Designing a minibinder for a DUF2190 family protein

How can a helical binder grip a surface that mixes greasy side chains, exposed backbone and charged groups? Nonpolar atoms need close company, while polar atoms that give up water need new partners. The surface here belongs to a DUF2190 family protein from Moraxellaceae, and the binder has 80 residues. None of these binders has been made or tested; all structures and outcomes are computed.

Target sequence: MANTTKSAIVAVTMLAMSELIGNRFVSAKGKQATADDPIFGIVPVDAKQGESVAVEILGVGIVESGGAIERGDKVGSDAQGCAVKSETGQFIALSSASGANEPVKVLLR

Starting binder: HSEEEEERRKQRKFRGLMRWFREEVERAESEEEVEEVADEFTERFKDLLQRHQPNPEFIFEVVQDFRRVLDEKEEEIASR

Modelled complex:
Amino acid sequence: MANTTKSAIVAVTMLAMSELIGNRFVSAKGKQATADDPIFGIVPVDAKQGESVAVEILGVGIVESGGAIERGDKVGSDAQGCAVKSETGQFIALSSASGANEPVKVLLR
Amino acid sequence: HSEEEEERRKQRKFRGLMRWFREEVERAESEEEVEEVADEFTERFKDLLQRHQPNPEFIFEVVQDFRRVLDEKEEEIASR
């Protein structure tokens, strides 16, 4: 399938440096992201420490919400790697969540 | 020794792409133009990554640069 320029997802394989929960943010160190981490991307599936995983780094990804999010909100990571509304968030929500533990589309740029 | 040289060759391709991106973003005058350049970067980045796979830490640095340049430009345009 040829990817279009506007919807393509770019992923890179890296080693999980901790247990990773799918549909959450991953830090540059290969660990589940926390609120203060620079975010590398999204891991789409669960992984154990030491497994090779594909991390989605550019394009549109799906991330679990940590709270209510409106389309257009800036989002970043909470302490568990979930997307939360944040004035300093790196990414833009492309869909909404009424509360925690819902899928949210985000633009990874 | 040849492994290090090959890694440097891979990295040079990505640095070239990033240089092109910085120049194009500098010229952009609207959010639409910025989005077009970012989309083109993403396609070319994906293409390079499929053919040349430098180490992930270097890839992270490139992606962080891309994100920072975009954020700064979008903020500049929004402040006009």

The binder begins with helices 2 and 3 facing strands and loops of the target, including its last residue, R109. Swaps are always in the binder, and each design is compared with the parent, the best design up to that point.

1. Problem: How would binding shift if the binder took on F60Y? Solution: It is predicted to stay about the same. On helix 3, F60 rests against target A28 and F40, and tyrosine extends that contact to P38 and I39. Meanwhile, binder R67 loses hydrogen bonds to the backbone of target I39 and F40, and binder T42 leaves target L58. Gains and losses may cancel. The parent stays.

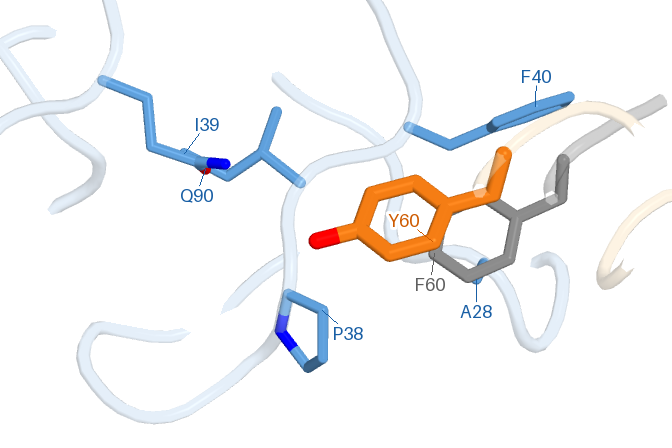
F60Y near target A28, P38, I39 and F40, with the old side chain gray, the new one orange and target residues blue. These views use one predicted model apiece and draw its polar contacts as dashes; the text counts only contacts that most of the models share.

2. Problem: Pick the word for E43L's predicted binding: stronger or weaker? Solution: Neither; about equal. E43, on helix 2, only grazes target T5 and A8, and leucine only grazes A8. Binder K46 gains a hydrogen bond to the backbone of target I9, with no clear benefit. Position 43 seems too peripheral to bury a greasy side chain, and the swap is dropped.

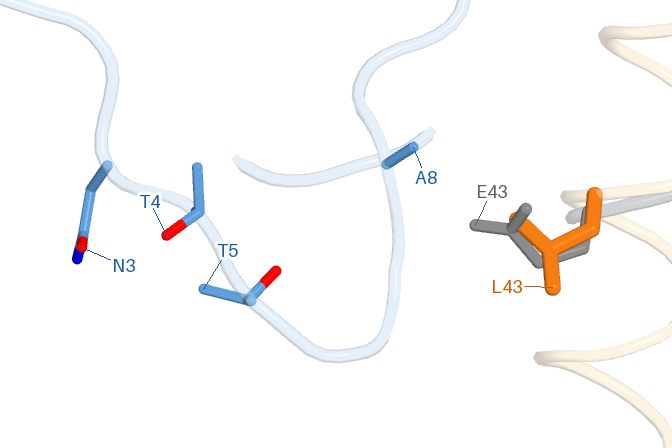
E43L beside target T4, T5 and A8.

3. Problem: What does R67L do to binding? Solution: It weakens predicted binding. From helix 3, R67 hydrogen-bonds to the backbone of target I39, F40, I57 and R109, and lies against F91 and R109. Leucine keeps only the nonpolar contact with R109. It has no side-chain donors for backbone oxygens, which probably explains the loss. Arginine stays.

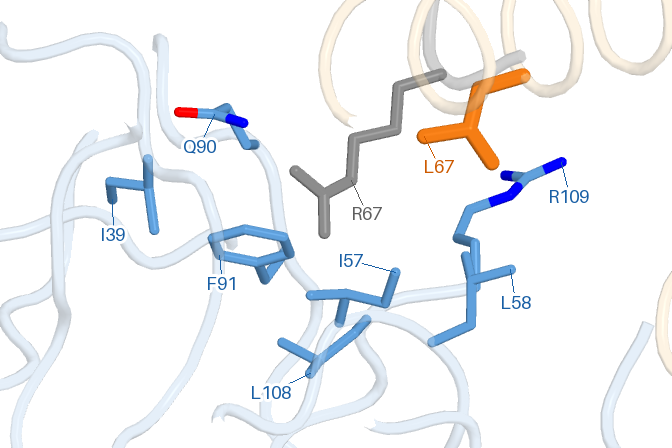
R67L among target I39, I57, F91 and R109.

4. Problem: Quick check on D39L+E43D+L70F: gain, loss or wash? Solution: A predicted loss. On helix 2, position 39 gives up its contact with target K6, and position 43 its faint touch on T5 and A8. On helix 3, F70 meets target R109 as leucine did. Binder R67 also changes backbone partners. No single swap can be blamed, and none is kept.

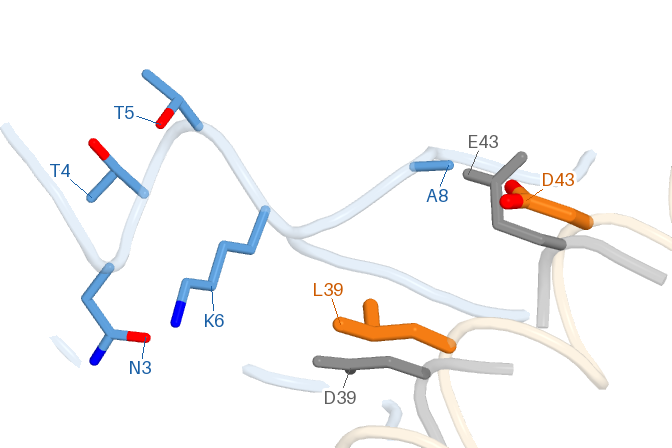
E43D and D39L near target T5, K6 and A8.

5. Problem: Is T42R predicted to bind more tightly, and so worth synthesizing? Solution: Likely yes; predicted binding improves. T42, on helix 2, leans on target L58. Arginine instead hydrogen-bonds to the backbone of target R109, a bond that binder R67 gives up. Binder Q53, F60 and V63 gain contacts with target V12, P38 and I57, respectively. The long polar side chain may let the whole binder settle better. This design becomes the parent.

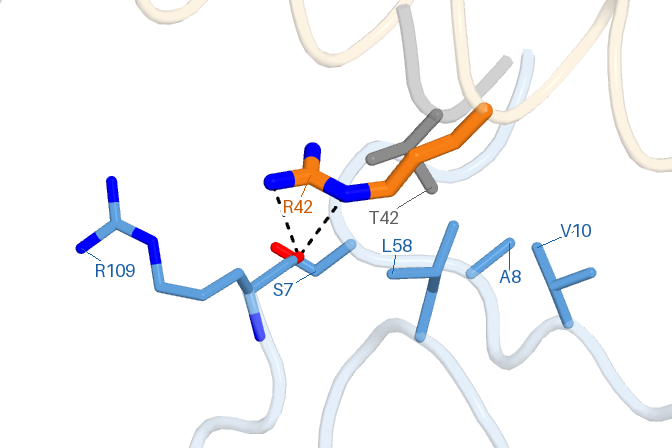
T42R near target V10, L58 and R109.

6. Problem: Is F45Y+I59L+F60I expected to be a stronger binder than the parent? Solution: No, it is predicted to be far weaker. In the parent, F45 on helix 2 covers target V10, I57 and L58, while I59 and F60 on helix 3 both meet target F40. The variant has no reliable modelled placement, so its contacts cannot be read. Disturbing several nonpolar contacts at once may be too much. The parent stays.

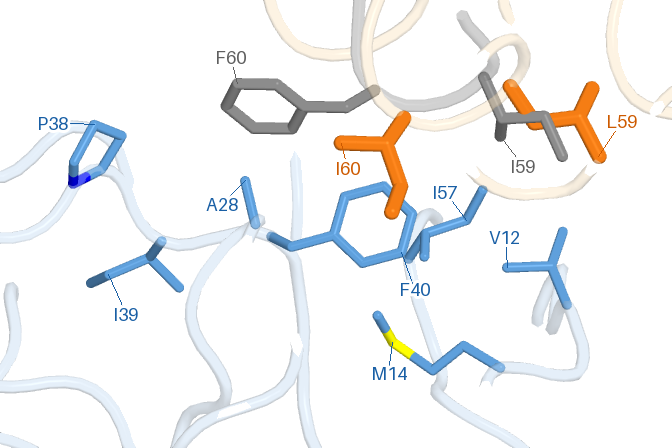
F60I and I59L near target A28, P38 and F40.

7. Problem: How would binding shift with R42Y? Solution: It is expected to weaken. Tyrosine trades the hydrogen bond to target R109's backbone for contact with L58. Binder R67 picks up that bond but loses those to the backbone of target F40 and L108. A rigid ring appears to be a poor substitute for arginine's flexible reach, so R42 remains.

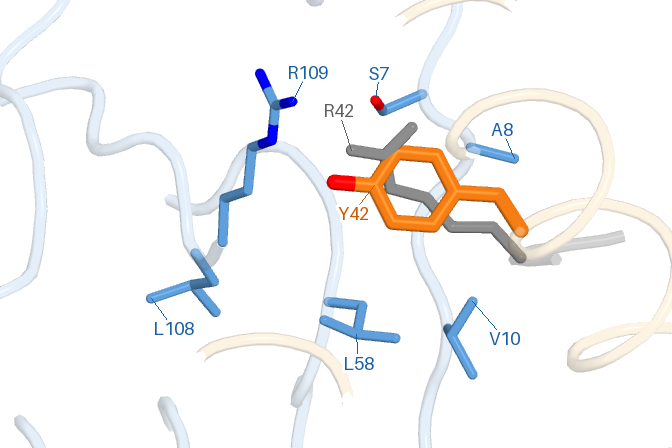
R42Y beside target L58, L108 and R109.

8. Problem: Is E31L+F45L+P56N expected to bind more strongly or more weakly? Solution: More strongly, by prediction. Position 31, on helix 2, stays clear of the target. L45 keeps target V10 but releases I57 and L58. On helix 3, N56 adds target F40 to proline's contact with M14. Binder L49 and I59 gain target V12, and binder V63 moves from target I57 to L58, although R42 loses its backbone hydrogen bond. The credit cannot be divided, and all three swaps enter the new parent.

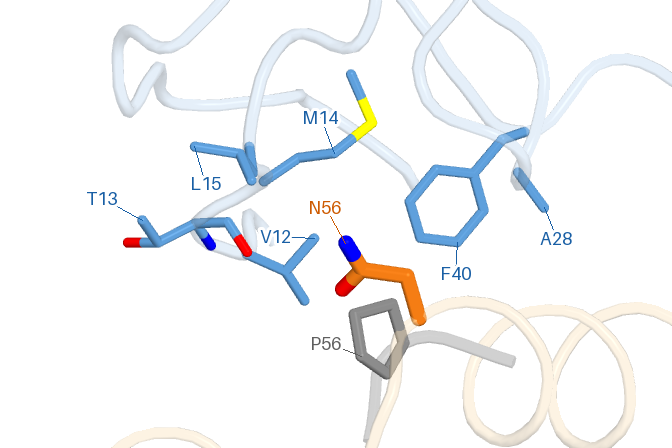
P56N near target M14, A28 and F40.

9. Problem: What does R42D+K46I+E57R do to binding? Solution: It sharply weakens predicted binding. D42 replaces a like-charge encounter with target R109 by a salt bridge, and I46 on helix 2 firms up contact with target V10. R57 on helix 3 loses a faint touch on target A28 and K29. Binder D39 also pairs with target R109, but binder E74 and R67 lose their salt bridge and hydrogen bond to it, and binder I59 leaves target F40. New charge pairs may simply displace useful ones. The parent stays.

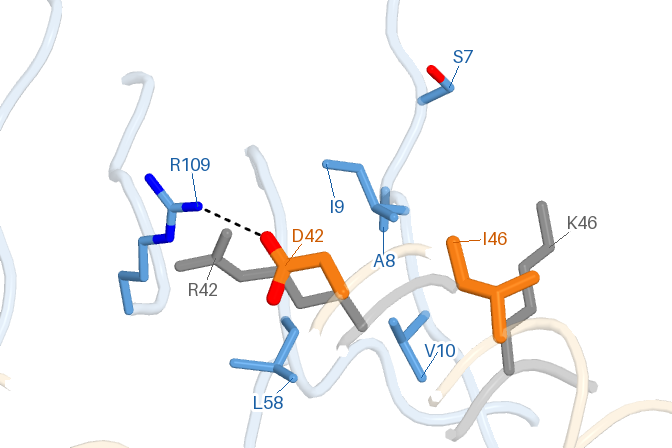
R42D and K46I near target V10, L58 and R109.

10. Problem: Gain, loss or wash for R42I? Solution: A predicted loss. Isoleucine removes the positive charge near target R109 but merely brushes V10 and L58. Binder L45 loses target V10, and binder Q64 loses its hydrogen bond to target Q90. Arginine's length and polarity seem to outweigh any repulsion, and it is retained.

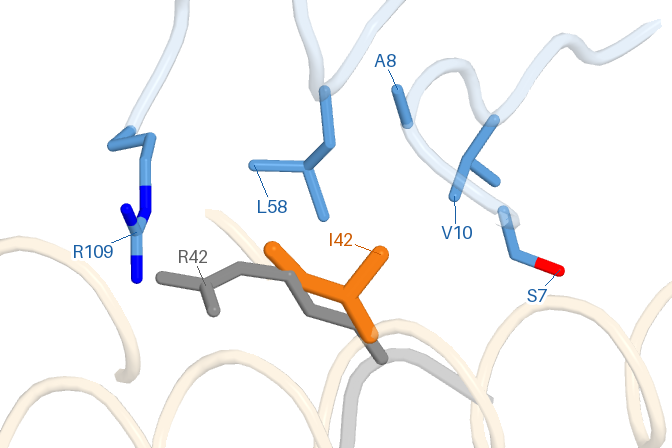
R42I near target V10, L58 and R109.

11. Problem: Is V63Y worth making, judged by its predicted affinity? Solution: No, it is predicted to bind far worse. Tyrosine on helix 3 touches target L58, just as valine does. However, binder Q64 loses its hydrogen bond to target Q90, and binder R67 loses its bond to the backbone of target I57. The bulky ring plausibly pushes these neighbors out of position. The swap is discarded.

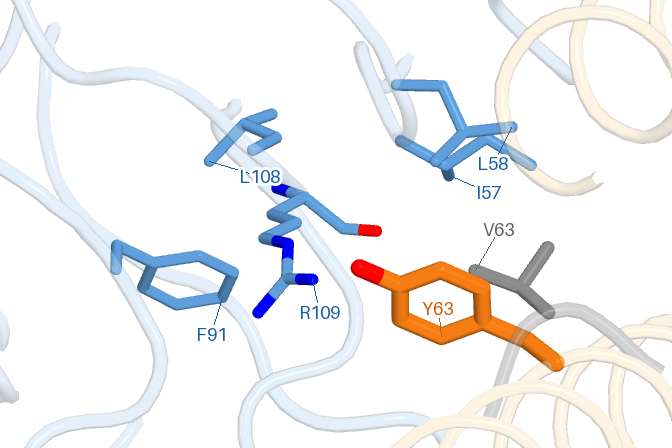
V63Y near target I57, L58 and F91.

12. Problem: Is L49I+N56G+R67Q predicted to bind more strongly than the parent? Solution: No, it is modelled as much weaker. I49 on helix 2 keeps target V12, but G56 loses target M14 and scarcely reaches F40. Q67 retains contact with target R109 while losing F91 and the backbone hydrogen bonds. Binder Q53 and Q64 also lose bonds to target T13 and Q90. The result fits a need for arginine at 67, though the other swaps may contribute. None is kept.

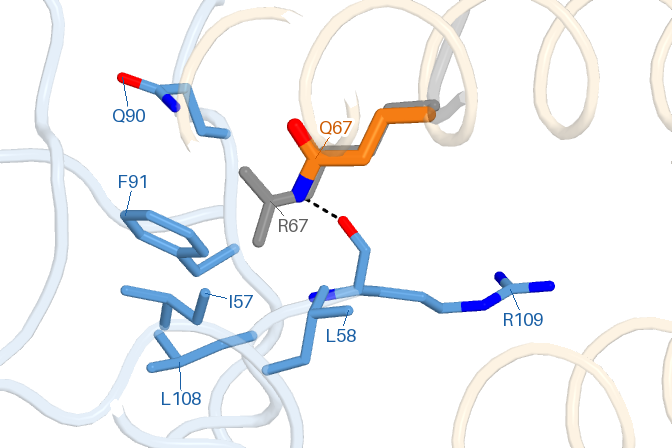
R67Q near target I57, F91 and R109.

13. Problem: How would binding respond to E35L+R42W+D71E? Solution: It is expected to weaken a great deal. L35 on helix 2 cannot keep glutamate's salt bridge to target R109, and E71 on helix 3 loses aspartate's light contact with that residue. W42 settles against target L58 and G59. The extra nonpolar contact apparently fails to compensate, but the cause is not isolated. The parent stays.

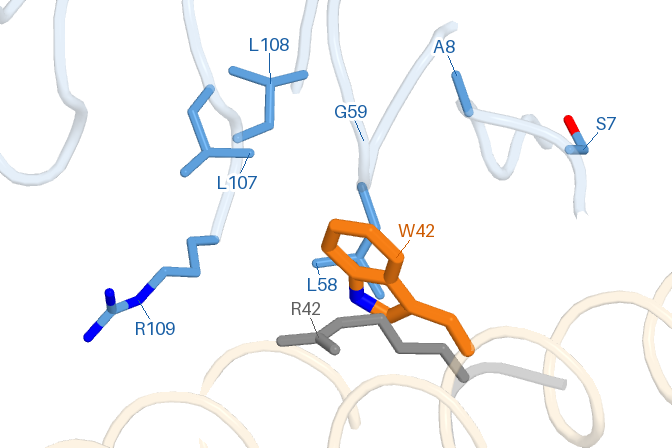
R42W beside target L58, G59 and R109.

14. Problem: Stronger or weaker for N56I? Solution: Neither; predicted binding is about equal. Isoleucine touches target M14 and F40, as asparagine does. The hydrogen bond to target R109's backbone passes from binder R67 to R42, and binder F60 and V63 gain target I39 and I57, respectively. Position 56 seems to accept polar and nonpolar side chains alike. N56 stays.

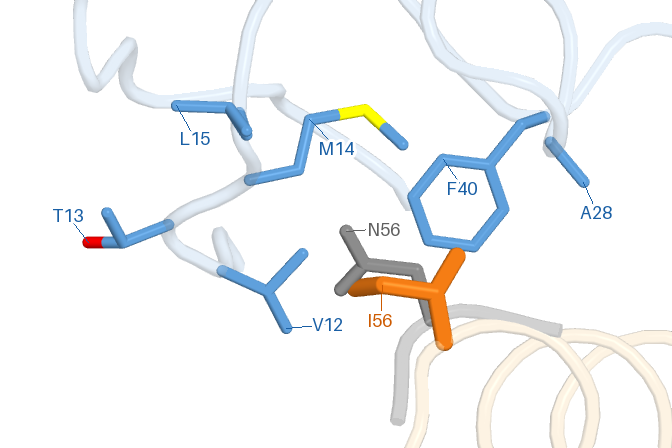
N56I near target M14 and F40.

15. Problem: What does V34A+N56P+R67K do to binding? Solution: It weakens binding in the prediction. Position 34, on helix 2, makes no lasting target contact, and P56 still meets target M14 and F40. K67 hydrogen-bonds to the backbone of target L108 and touches R109, but lacks arginine's bonds to I57 and R109 and its contact with F91. Charge alone may not replace arginine's broad, flat tip, although the other swaps cloud the comparison. The parent stays.

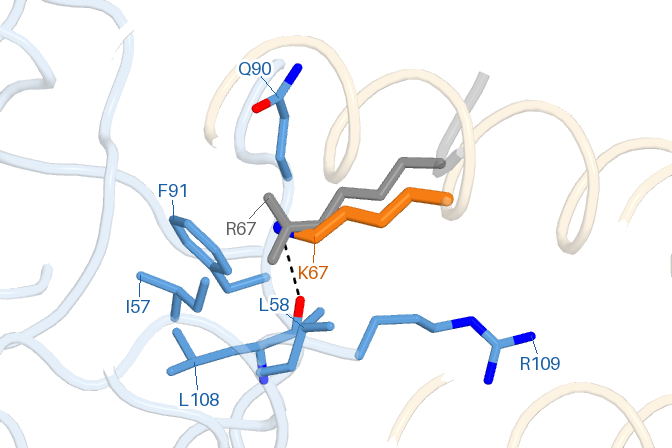
R67K among target I57, F91, L108 and R109.

16. Problem: Quick check on E35D+F60W+V63T: gain, loss or wash? Solution: A predicted gain. The shorter D35 loses the salt bridge to target R109. W60 gives up target A28, keeps P38 and F40, and hydrogen-bonds to the backbone of I39, presumably through its ring NH. T63 touches target I57 as well as L58. Binder R42 gains target V10 and takes over the R109 backbone bond from binder R67. These gains may outweigh the losses, though no swap is isolated. All three are kept.

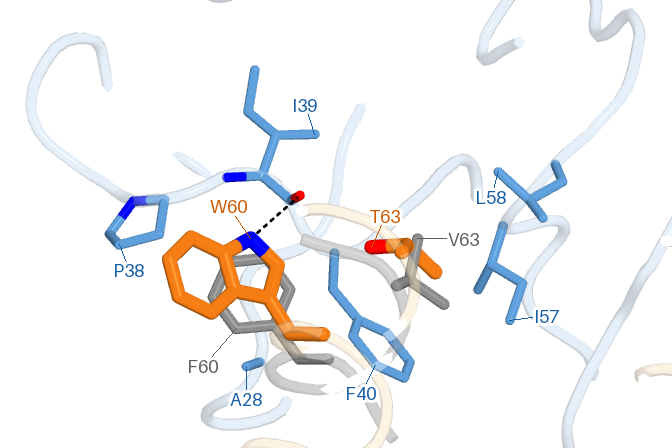
F60W and V63T near target P38, I39, F40, I57 and L58.

That last design is the best overall. It carries E31L+E35D+T42R+F45L+P56N+F60W+V63T, has a confidently modelled interface, and is predicted to bind far better than the start.

Final binder: HSEEEEERRKQRKFRGLMRWFREEVERAESLEEVDEVADEFRERLKDLLQRHQPNNEFIWEVTQDFRRVLDEKEEEIASR

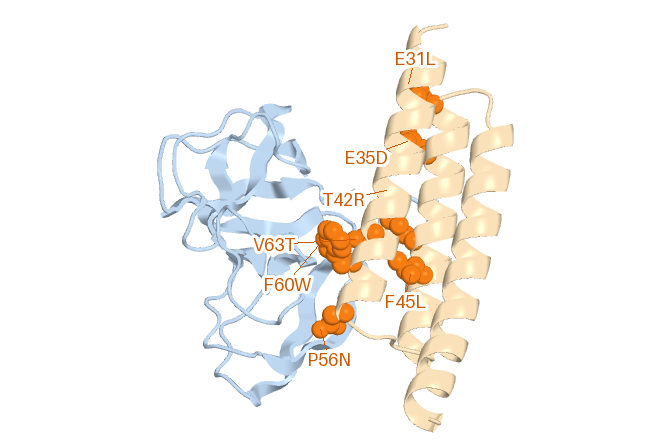
The final complex, with the target pale blue, the binder pale orange and side chains that differ from the start as orange spheres.

What does this target want? The predictions favor arginine at binder positions 67 and 42, where long side chains can donate hydrogen bonds to exposed backbone: target I57 and L108 for R67, and target R109 for R42. Binder L70 and F66 lie against target R109, while acidic D71 and E74 pair with its charge. Binder Q53 and Q64 add hydrogen bonds to target T13's backbone and Q90.

For the nonpolar surface, the favored design places leucines at 45 and 49 against target V10 and V12, and isoleucine at 59 and an aromatic residue at 60 against target F40. Position 63 suits a small branched side chain beside target I57 and L58. Tryptophan at 60 and threonine at 63 are supported only as part of a combined change, while positions 43 and 56 show some tolerance.

The predictions argue against replacing R67, exchanging R42 for a ring or a greasy branched residue, putting a bulky ring at 63, and adding contacts at the expense of the existing backbone hydrogen bonds.